# Substitutions in a nanobody directed at a KfrB domain-containing protein

A helical alanine, with both its side chain and backbone available for contact, marked the binding site on the target, a KfrB domain-containing protein from Burkholderiales. All structures and binding changes described here were computed rather than measured.

Target sequence: MGIAPELFERLAQERPRLSDKSLAAARLVMVDGVRPGDAATRVGILPAQVSRTTRALYEAEAELRETGRLASISTDLVERNLDASYTLAVSQLRSQMGDDVVVSTAEANRTYSGSVKVRTDLHLVQDVGRGKVVVHELAKLDRVPQLGQSLDIAYSNDMRRPAQVSILGINQKRGGVSR

Starting nanobody: QVQLVESGGGPVEAGGSLRLSCAASGRIPPNTWFAWFRQAPGKEREFLSVLLWQVSFSSIADSVKGRFTMSRDPAKITVYLQMNGLKPEDTAVYYCAAESGLFGGLRRLDPGDWDWGQGTQVTVSS

This is the structural model for those sequences.
């Protein structure tokens, strides 16, 4: 979840009342990908203060994008298409499996097992059992599975590396999540 | 590293059409994004379109939507930019670029983060 350092500095300019410690912790989180609690400990502030600071900076980003003062054409275009694809994927899944299904996104250092229920232009929805589905971004996968395939999708600690997709065949294998 | 070679530019009259090609070679990771950019004299490089290689998803910037389309030929490992209804303001050097990884790193549009071609000149006369 790292943003460019230049973007961070631009956002900080929009919130000049934030303290140096708050900004240092927010930079660790937003640019360097440090966990909020670890950032809070390193800088010597409360985790809640880190959370408020990162939220304020993300709000500044949204304001700049809404007014056209920050938005790059590539950022907005891809984000709009990702949002639309995600919304469609969840809508299609709920029409198949009902509103009680629990929808989540993929996390680092996890392996997901189950069958493909929905595919849109940019997303894949995998049934991982027990009333749960996981929505995966196709751009994060090392190969594109087809509807109905049973598969394992393994994410490493580095979400910038493609997740490894292993196709297990059409035989009915129950899904799961493992570490 | 992906090596990219653009072609298909040149002079064209207003209202005309051109198809630019970007031939890719080297190791192309499955989650590679291809993009077209252009840079007019004295202006910053402008993003035009993006394509996710492995699923053939593409999208076009609003400024050229309806006139430009992006596509690919997987057998030739080539992406295309079809440009119709060309105007003098489309005059620019057109660049192909490639980047592998999570698209959430759009802040990595810094030229040092993408593999770039050398560009092809498009000149639209009135």
């Amino acid at each position: 979840m790292g943003i460019a350092p230049e973007l961070f500095e631009r956002l900080a300019q929009e919130r000049p009342r934030l303290s140096d410690k708050s900004l240092a912790a927010a930079r660790l989180v937003m640019v360097d990908g440090v966990r909020p609690g670890d950032a809070a400990t390193r800088v010597g502030i409360l985790p809640a203060q880190v959370s408020r600071t990162t939220r304020a900076l993300y709000e500044a980003e949204a304001e700049l994008r809404e007014t056209g003062r920050l938005a790059s054409i590539s950022t907005d275009l891809v984000e709009r298409n990702l949002d639309a694809s995600y919304t469609l994927a969840v809508s299609q899944l709920r029409s198949q499996m009902g509103d009680d299904v629990v929808v989540s996104t993929a996390e680092a250092n996890r392996t997901y097992s189950g069958s493909v229920k929905v595919r849109t232009d940019l997303h894949l929805v995998q049934d991982v059992g027990r009333g749960k589905v996981v929505v995966h971004e196709l751009a994060k996968l090392d190969r594109v599975p087809q509807l109905g395939q049973s598969l394992d999708i393994a994410y490493s600690n580095d979400m910038r590396r493609p997740a490894q997709v292993s196709i297990l065949g059409i035989n009915q294998k129950r899904g799961g999540v493992s570490r | 590293q992906v090596q990219l070679v653009e072609s298909g530019g040149g002079p064209v009259e207003a209202g005309g059409s051109l198809r630019l090609s970007c031939a890719a070679s080297g190791r192309i990771p499955p989650n590679t994004w291809f993009a077209w950019f252009r840079q007019a004299p004295g202006k910053e490089r402008e993003f035009l379109s993006v394509l996710l290689w492995q699923v053939s998803f593409s999208s076009i910037a609003d400024s050229v939507k309806g006139r430009f389309t992006m596509s690919r030929d997987p057998a030739k490992i080539t992406v295309y930019l079809q440009m119709n209804g060309l105007k003098p303001e489309d005059t620019a050097v057109y660049y192909c670029a490639a980047e592998s990884g999570l698209f959430g790193g759009l802040r990595r549009l810094d030229p040092g983060d993408w593999d770039w071609g050398q560009g092809t000149q498009v000149t639209v006369s009135s």

That alanine, target A139, met nanobody residues N31, W33 and L52, while framework F47 lay against target I73 and L77. Below, residues belong to the nanobody unless introduced as the target's. Each variant was built on and compared with the running best, initially the starting design.

## V55A, S58A, S100Q

V55 in CDR2 rested against target V144, whereas S58 and CDR3's S100 had no stable partner. The variant underperformed in silico. A55 only grazed target D121 and L138 in a shifted pose, suggesting that alanine was too small to preserve the packing.

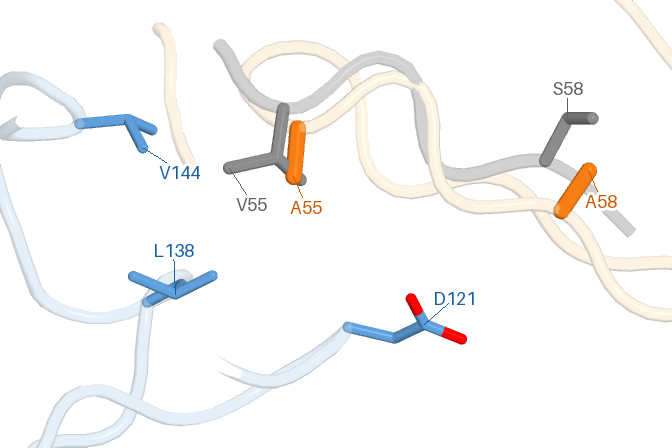
V55A and S58A near target D121, L138 and V144, with old side chains gray, new ones orange and target residues blue. Each close-up shows one of several predicted models, with close polar atoms joined by dashes; the text goes by what most predictions agree on, which may be fewer bonds.

## F57K, S59T, L109I

In CDR2, F57 contacted target N81 and L122, and S59 touched target L77 and hydrogen-bonded to target N81. CDR3's L109 lacked steady contacts. Predicted affinity fell sharply. No reliable pose emerged, possibly because charged lysine could not replace the ring's packing.

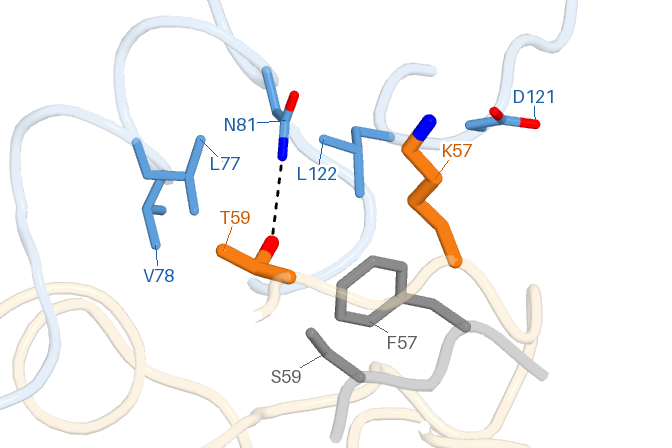
F57K and S59T with target L77, N81 and L122.

## S59N, L102Q, F103M

S59 bonded to target N81, while in CDR3, L102 met target K140 and R160, and F103 met target V78. This variant was predicted to bind much more weakly. It could not be placed confidently, leaving the cause unresolved.

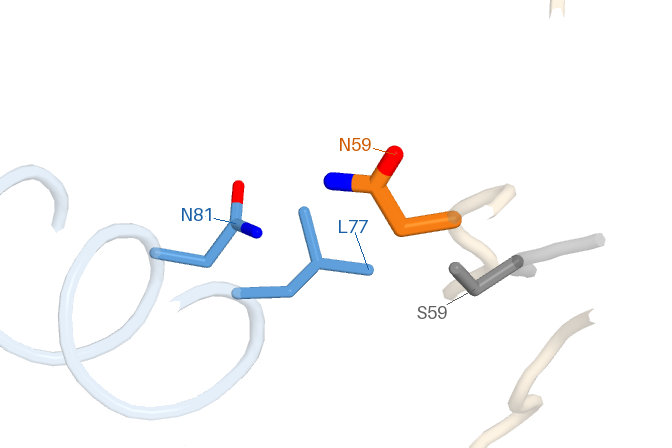
S59N beside target L77 and N81.

## L52F, Q54G, V55T

Within CDR2, L52 touched target A139, Q54 hydrogen-bonded to the backbone of target L138 and L141, and V55 touched target V144. The variant outperformed in silico and became the running best.

In the shifted pose, F52 spanned target L122, L138 and A139, T55 bonded to the backbone of target D121, and framework F37 reached target A71. The larger ring and new hydroxyl plausibly outweighed the loss of Q54's bonds.

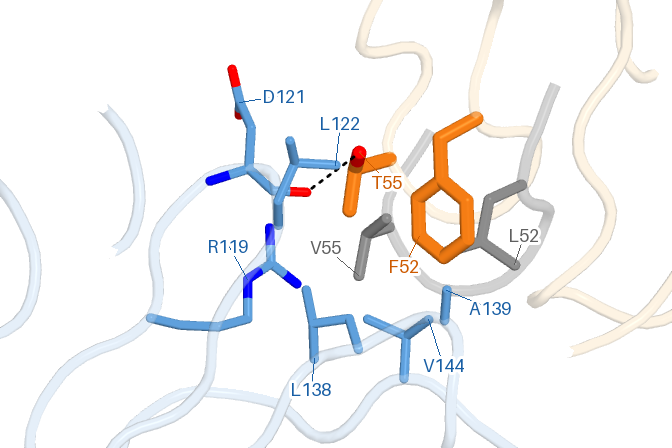
L52F and V55T among target D121, L122, L138 and A139.

## L102I, L106R, P111Y

In CDR3, L102 and L106 brushed target A139 and T75, respectively, and P111 lay on target R69 and L70. Predicted affinity was essentially unchanged, so the running best stood. I102 reached target K140 and R160 to P162, and Y111 met target L7, perhaps offsetting N31's lost hydrogen bond to target A139.

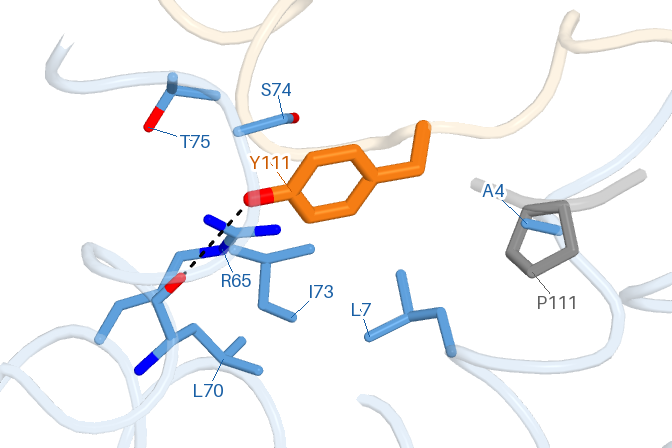
P111Y with target L7 and L70, the old binder overlaid on the new pose.

## L106V, R107S, R108L

These CDR3 residues only skimmed the patch formed by target I73 and T75. The variant performed about equally in silico and was not retained. L108 settled on that patch as V106 and S107 left it, suggesting an even exchange.

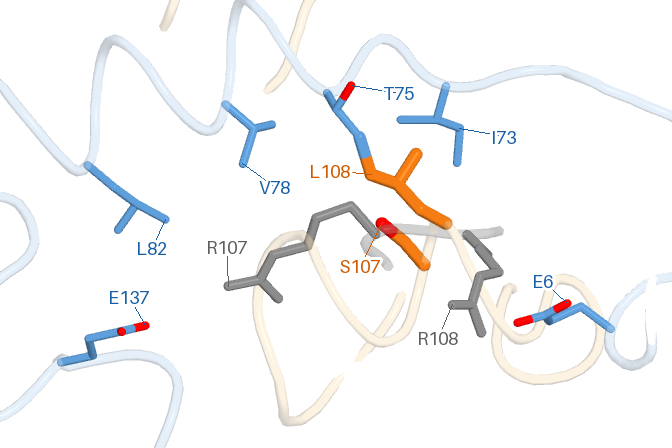
R108L and R107S near target I73 and T75.

## F52L, L102A, D110N

F52 covered target L122, L138 and A139, L102 grazed target A139, and CDR3's D110 formed a salt bridge with target R10. The substitutions were expected to reduce affinity. L52 kept only target A139, and both the salt bridge and N31's hydrogen bond disappeared. Reduced hydrophobic coverage probably contributed.

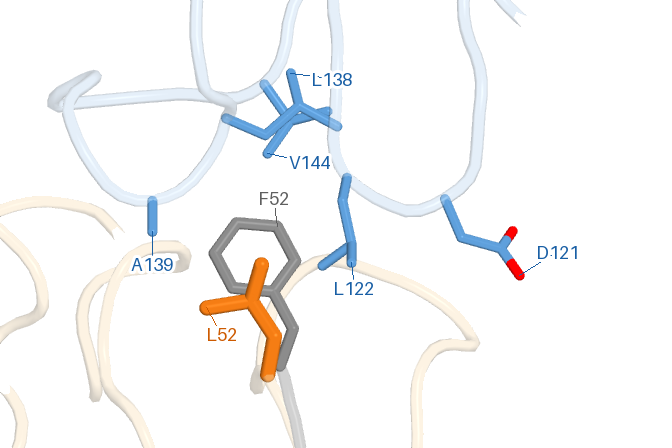
F52L against target L122, L138 and A139.

## E99F, L102A, D110R

In CDR3, E99 had no stable partner, L102 brushed target A139, and D110 paired with target R10. Predicted to bind more tightly, this variant became the running best.

The pose moved, bringing A102 against target K140 and CDR1's P30 against target R143. Neither F99 nor R110 made steady contact. The salt bridge thus appeared dispensable, although no single substitution could be credited.

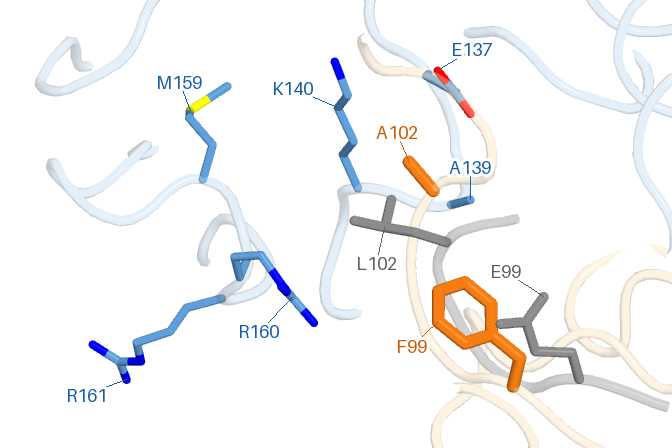
L102A and E99F near target A139, K140 and R160.

## P30R, T55S, A102K

P30 rested on target R143, T55 bonded to target D121, and A102 touched target K140. The variant underperformed markedly in silico. S55 kept the bond, but R30 only grazed target D142 and V144. K102 sat close to target K140, where like charges probably repelled.

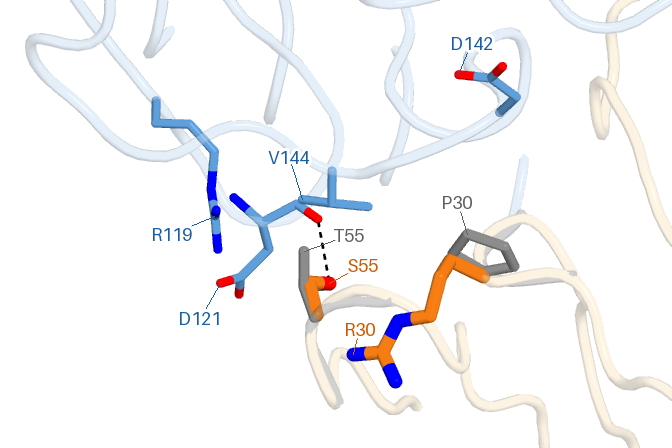
T55S and P30R with target D121, D142 and V144, the old binder overlaid on the new pose.

## F57Y, S59Q, G104Y

F57 contacted target N81, D121 and L122, S59 engaged target L77 and N81, and CDR3's G104 skimmed target E137. A large loss of affinity was predicted. Y57 and Q59 kept their partners and both hydrogen-bonded to target N81, while Y104 found none. The pose shifted and V50 left target V78, but the contacts explained little of the loss.

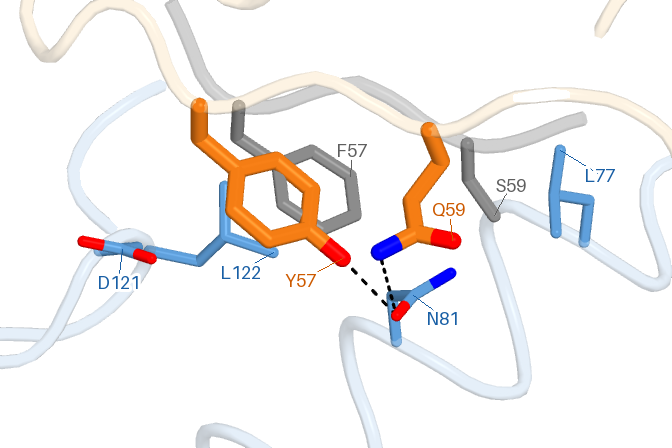
F57Y and S59Q beside target L77, N81, D121 and L122.

## N31Q, G54N, S59R

CDR1's N31 bonded to the backbone of target A139, G54 grazed target V144, and S59 bonded to target N81. Modelled binding was far weaker. R59 retained its bond, but Q31 did not, and F47 and F52 lost some packing. The longer side chains may have displaced the nanobody.

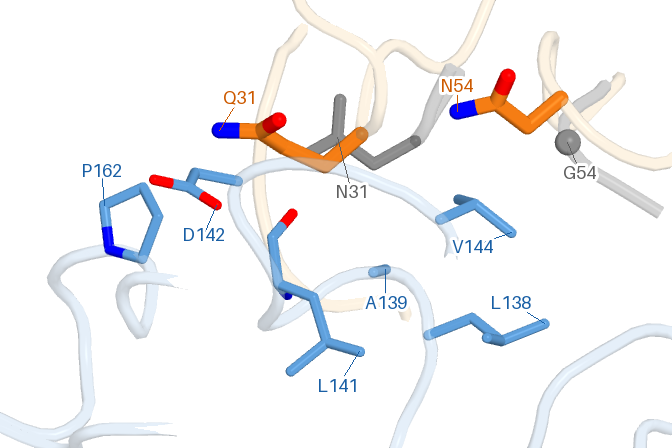
N31Q and G54N near target A139 and V144.

## F52L, F57Y

Both phenylalanines touched target L122, with F52 also covering target L138 and A139. The pair of substitutions was expected to reduce affinity greatly. Y57 gained a hydrogen bond to target N81, but L52 again kept only target A139 and N31 lost its bond. Added polarity apparently could not make up for lost packing.

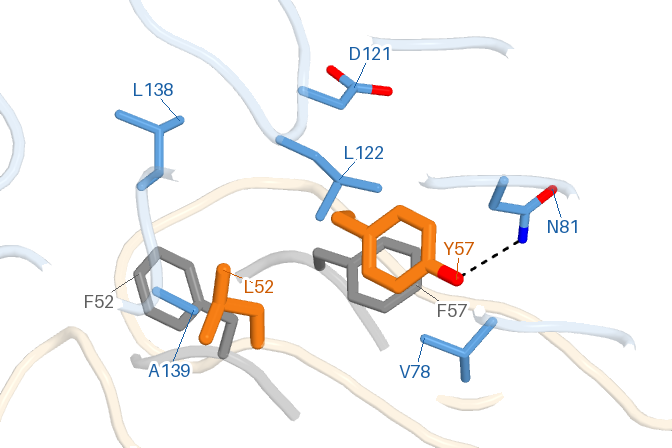
F57Y and F52L among target N81, L122, L138 and A139.

## G101R, F103E

In CDR3, G101 brushed target A139 and F103 lay against target V78. Weaker binding was predicted. R101 formed a salt bridge with target E137 but approached positively charged target K140, while E103 had no stable contact. Repulsion and lost hydrophobic packing may have outweighed the bridge.

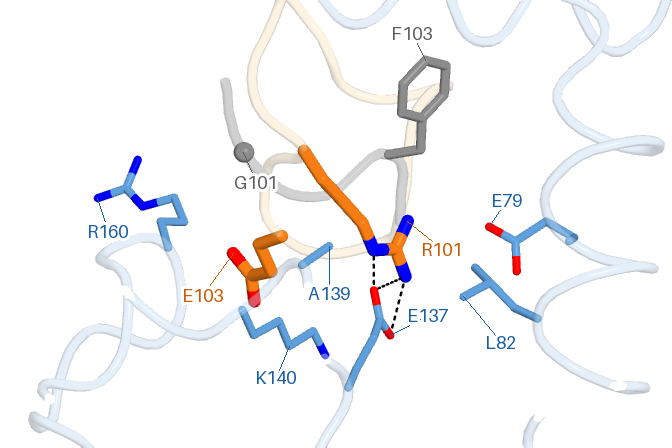
G101R and F103E with target E137, A139 and K140, the old binder overlaid on the new pose.

## G105S, L109M

CDR3's G105 had no steady partner, and L109 lightly touched target I73 and T75. These substitutions were expected to enhance affinity and were carried forward. S105 made no stable contact, and M109 only skimmed target G68, R69, A71 and S72. The benefit was probably indirect: in the shifted pose, F103 gained target L77 and N81, and F37 regained target A71.

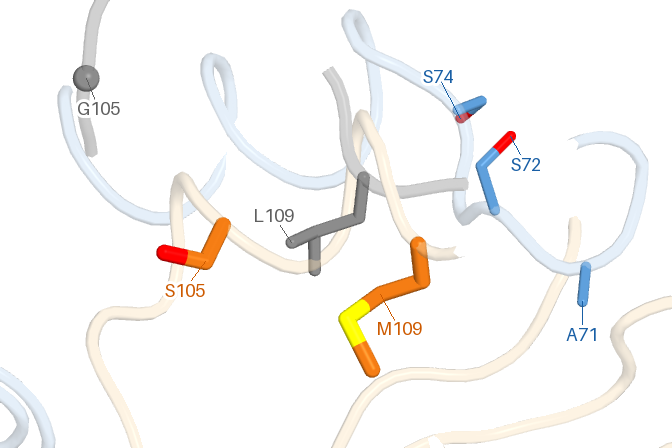
L109M and G105S near target A71, S72 and S74.

## V50L, T55Y, R108K

CDR2's V50 rested on target I73, T55 bonded to the backbone of target D121, and R108 grazed target S72. The variant strongly underperformed in silico. Y55 contacted a broad patch and bonded to target R119 instead, but L50 packed loosely, K108 lacked contacts, and L106 lost its backbone bond to target I73. Extra bulk may have unsettled CDR3.

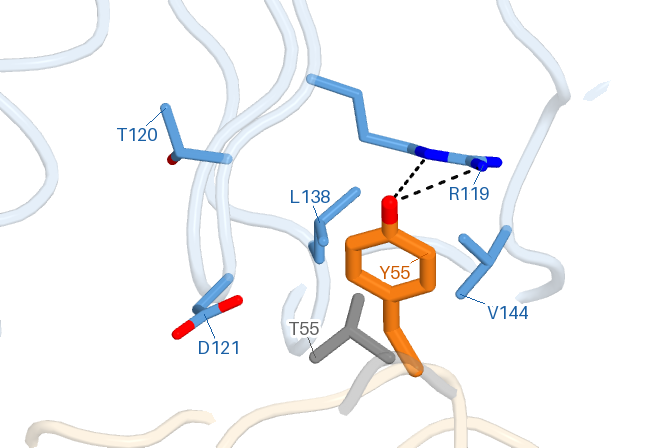
T55Y among target R119, D121, L138 and V144.

## L106E, R107Y

L106 paired backbone to backbone with target I73. R107 made a backbone hydrogen bond to target S72, touched target T75 and V78, and formed a salt bridge with target E79. The variant was predicted to bind more weakly. Neither replacement held a steady contact, suggesting that this loop conformation relied on leucine's packing, arginine's charge or both.

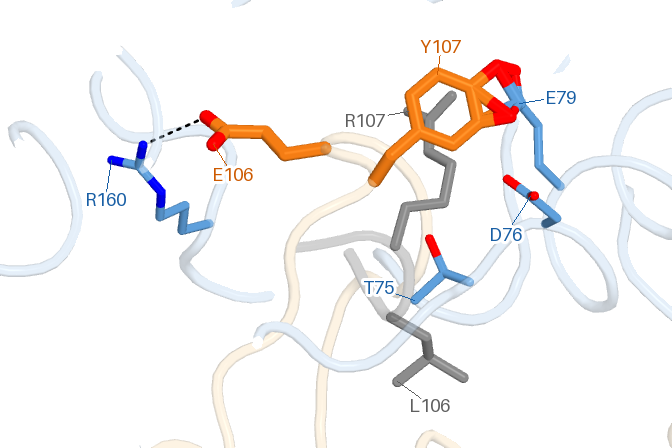
R107Y and L106E with target T75 and E79, the old binder overlaid on the new pose.

## T55R, F57L, A102N

T55 engaged target D121, F57 covered target N81, D121 and L122, and A102 met target K140. Computed affinity dropped steeply. No dependable pose was obtained, so disruption of the CDR2 contacts remained only a plausible cause.

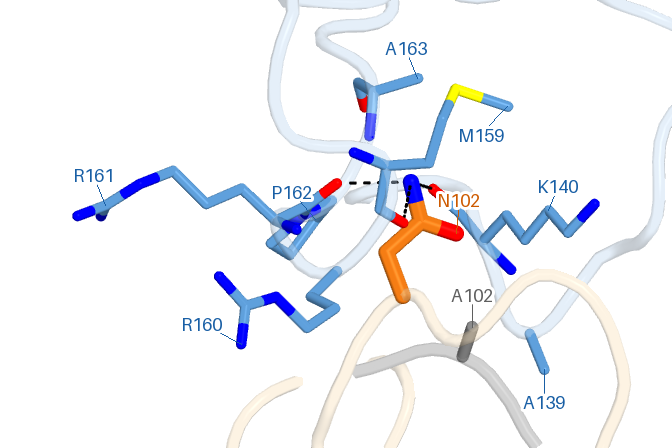
A102N near target A139, K140 and R160.

## The final design and what the target favored

The best design carried L52F, Q54G, V55T, E99F, L102A, G105S, L109M and D110R. Its interface was confidently modelled, and it was predicted to bind far more tightly than the start.

Final sequence: QVQLVESGGGPVEAGGSLRLSCAASGRIPPNTWFAWFRQAPGKEREFLSVLFWGTSFSSIADSVKGRFTMSRDPAKITVYLQMNGLKPEDTAVYYCAAFSGAFGSLRRMRPGDWDWGQGTQVTVSS

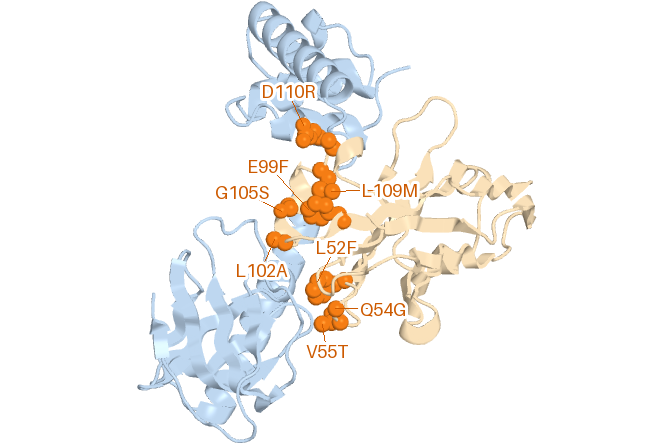
The final complex, with the target pale blue, the binder pale orange and substituted side chains as orange spheres.

Because substitutions came in groups, preferences at single positions remained inferences. The predictions favored phenylalanine at 52 against target L138 and A139, at 57 against target N81 and L122, and at 103 against target L77, V78 and L82. Short polar side chains supplied hydrogen bonds: N31 and T55 to the backbone of target A139 and D121, respectively, and S59 to target N81. In CDR3, a nonpolar residue such as A102 suited target K140, while L106 lay along target I73 and R107 paired with target E79.

The predictions disfavored variants that replaced those phenylalanines, enlarged S59, put bulky residues at 55 or brought positive charge near target K140. A new hydrogen bond or salt bridge did not by itself ensure better predicted affinity.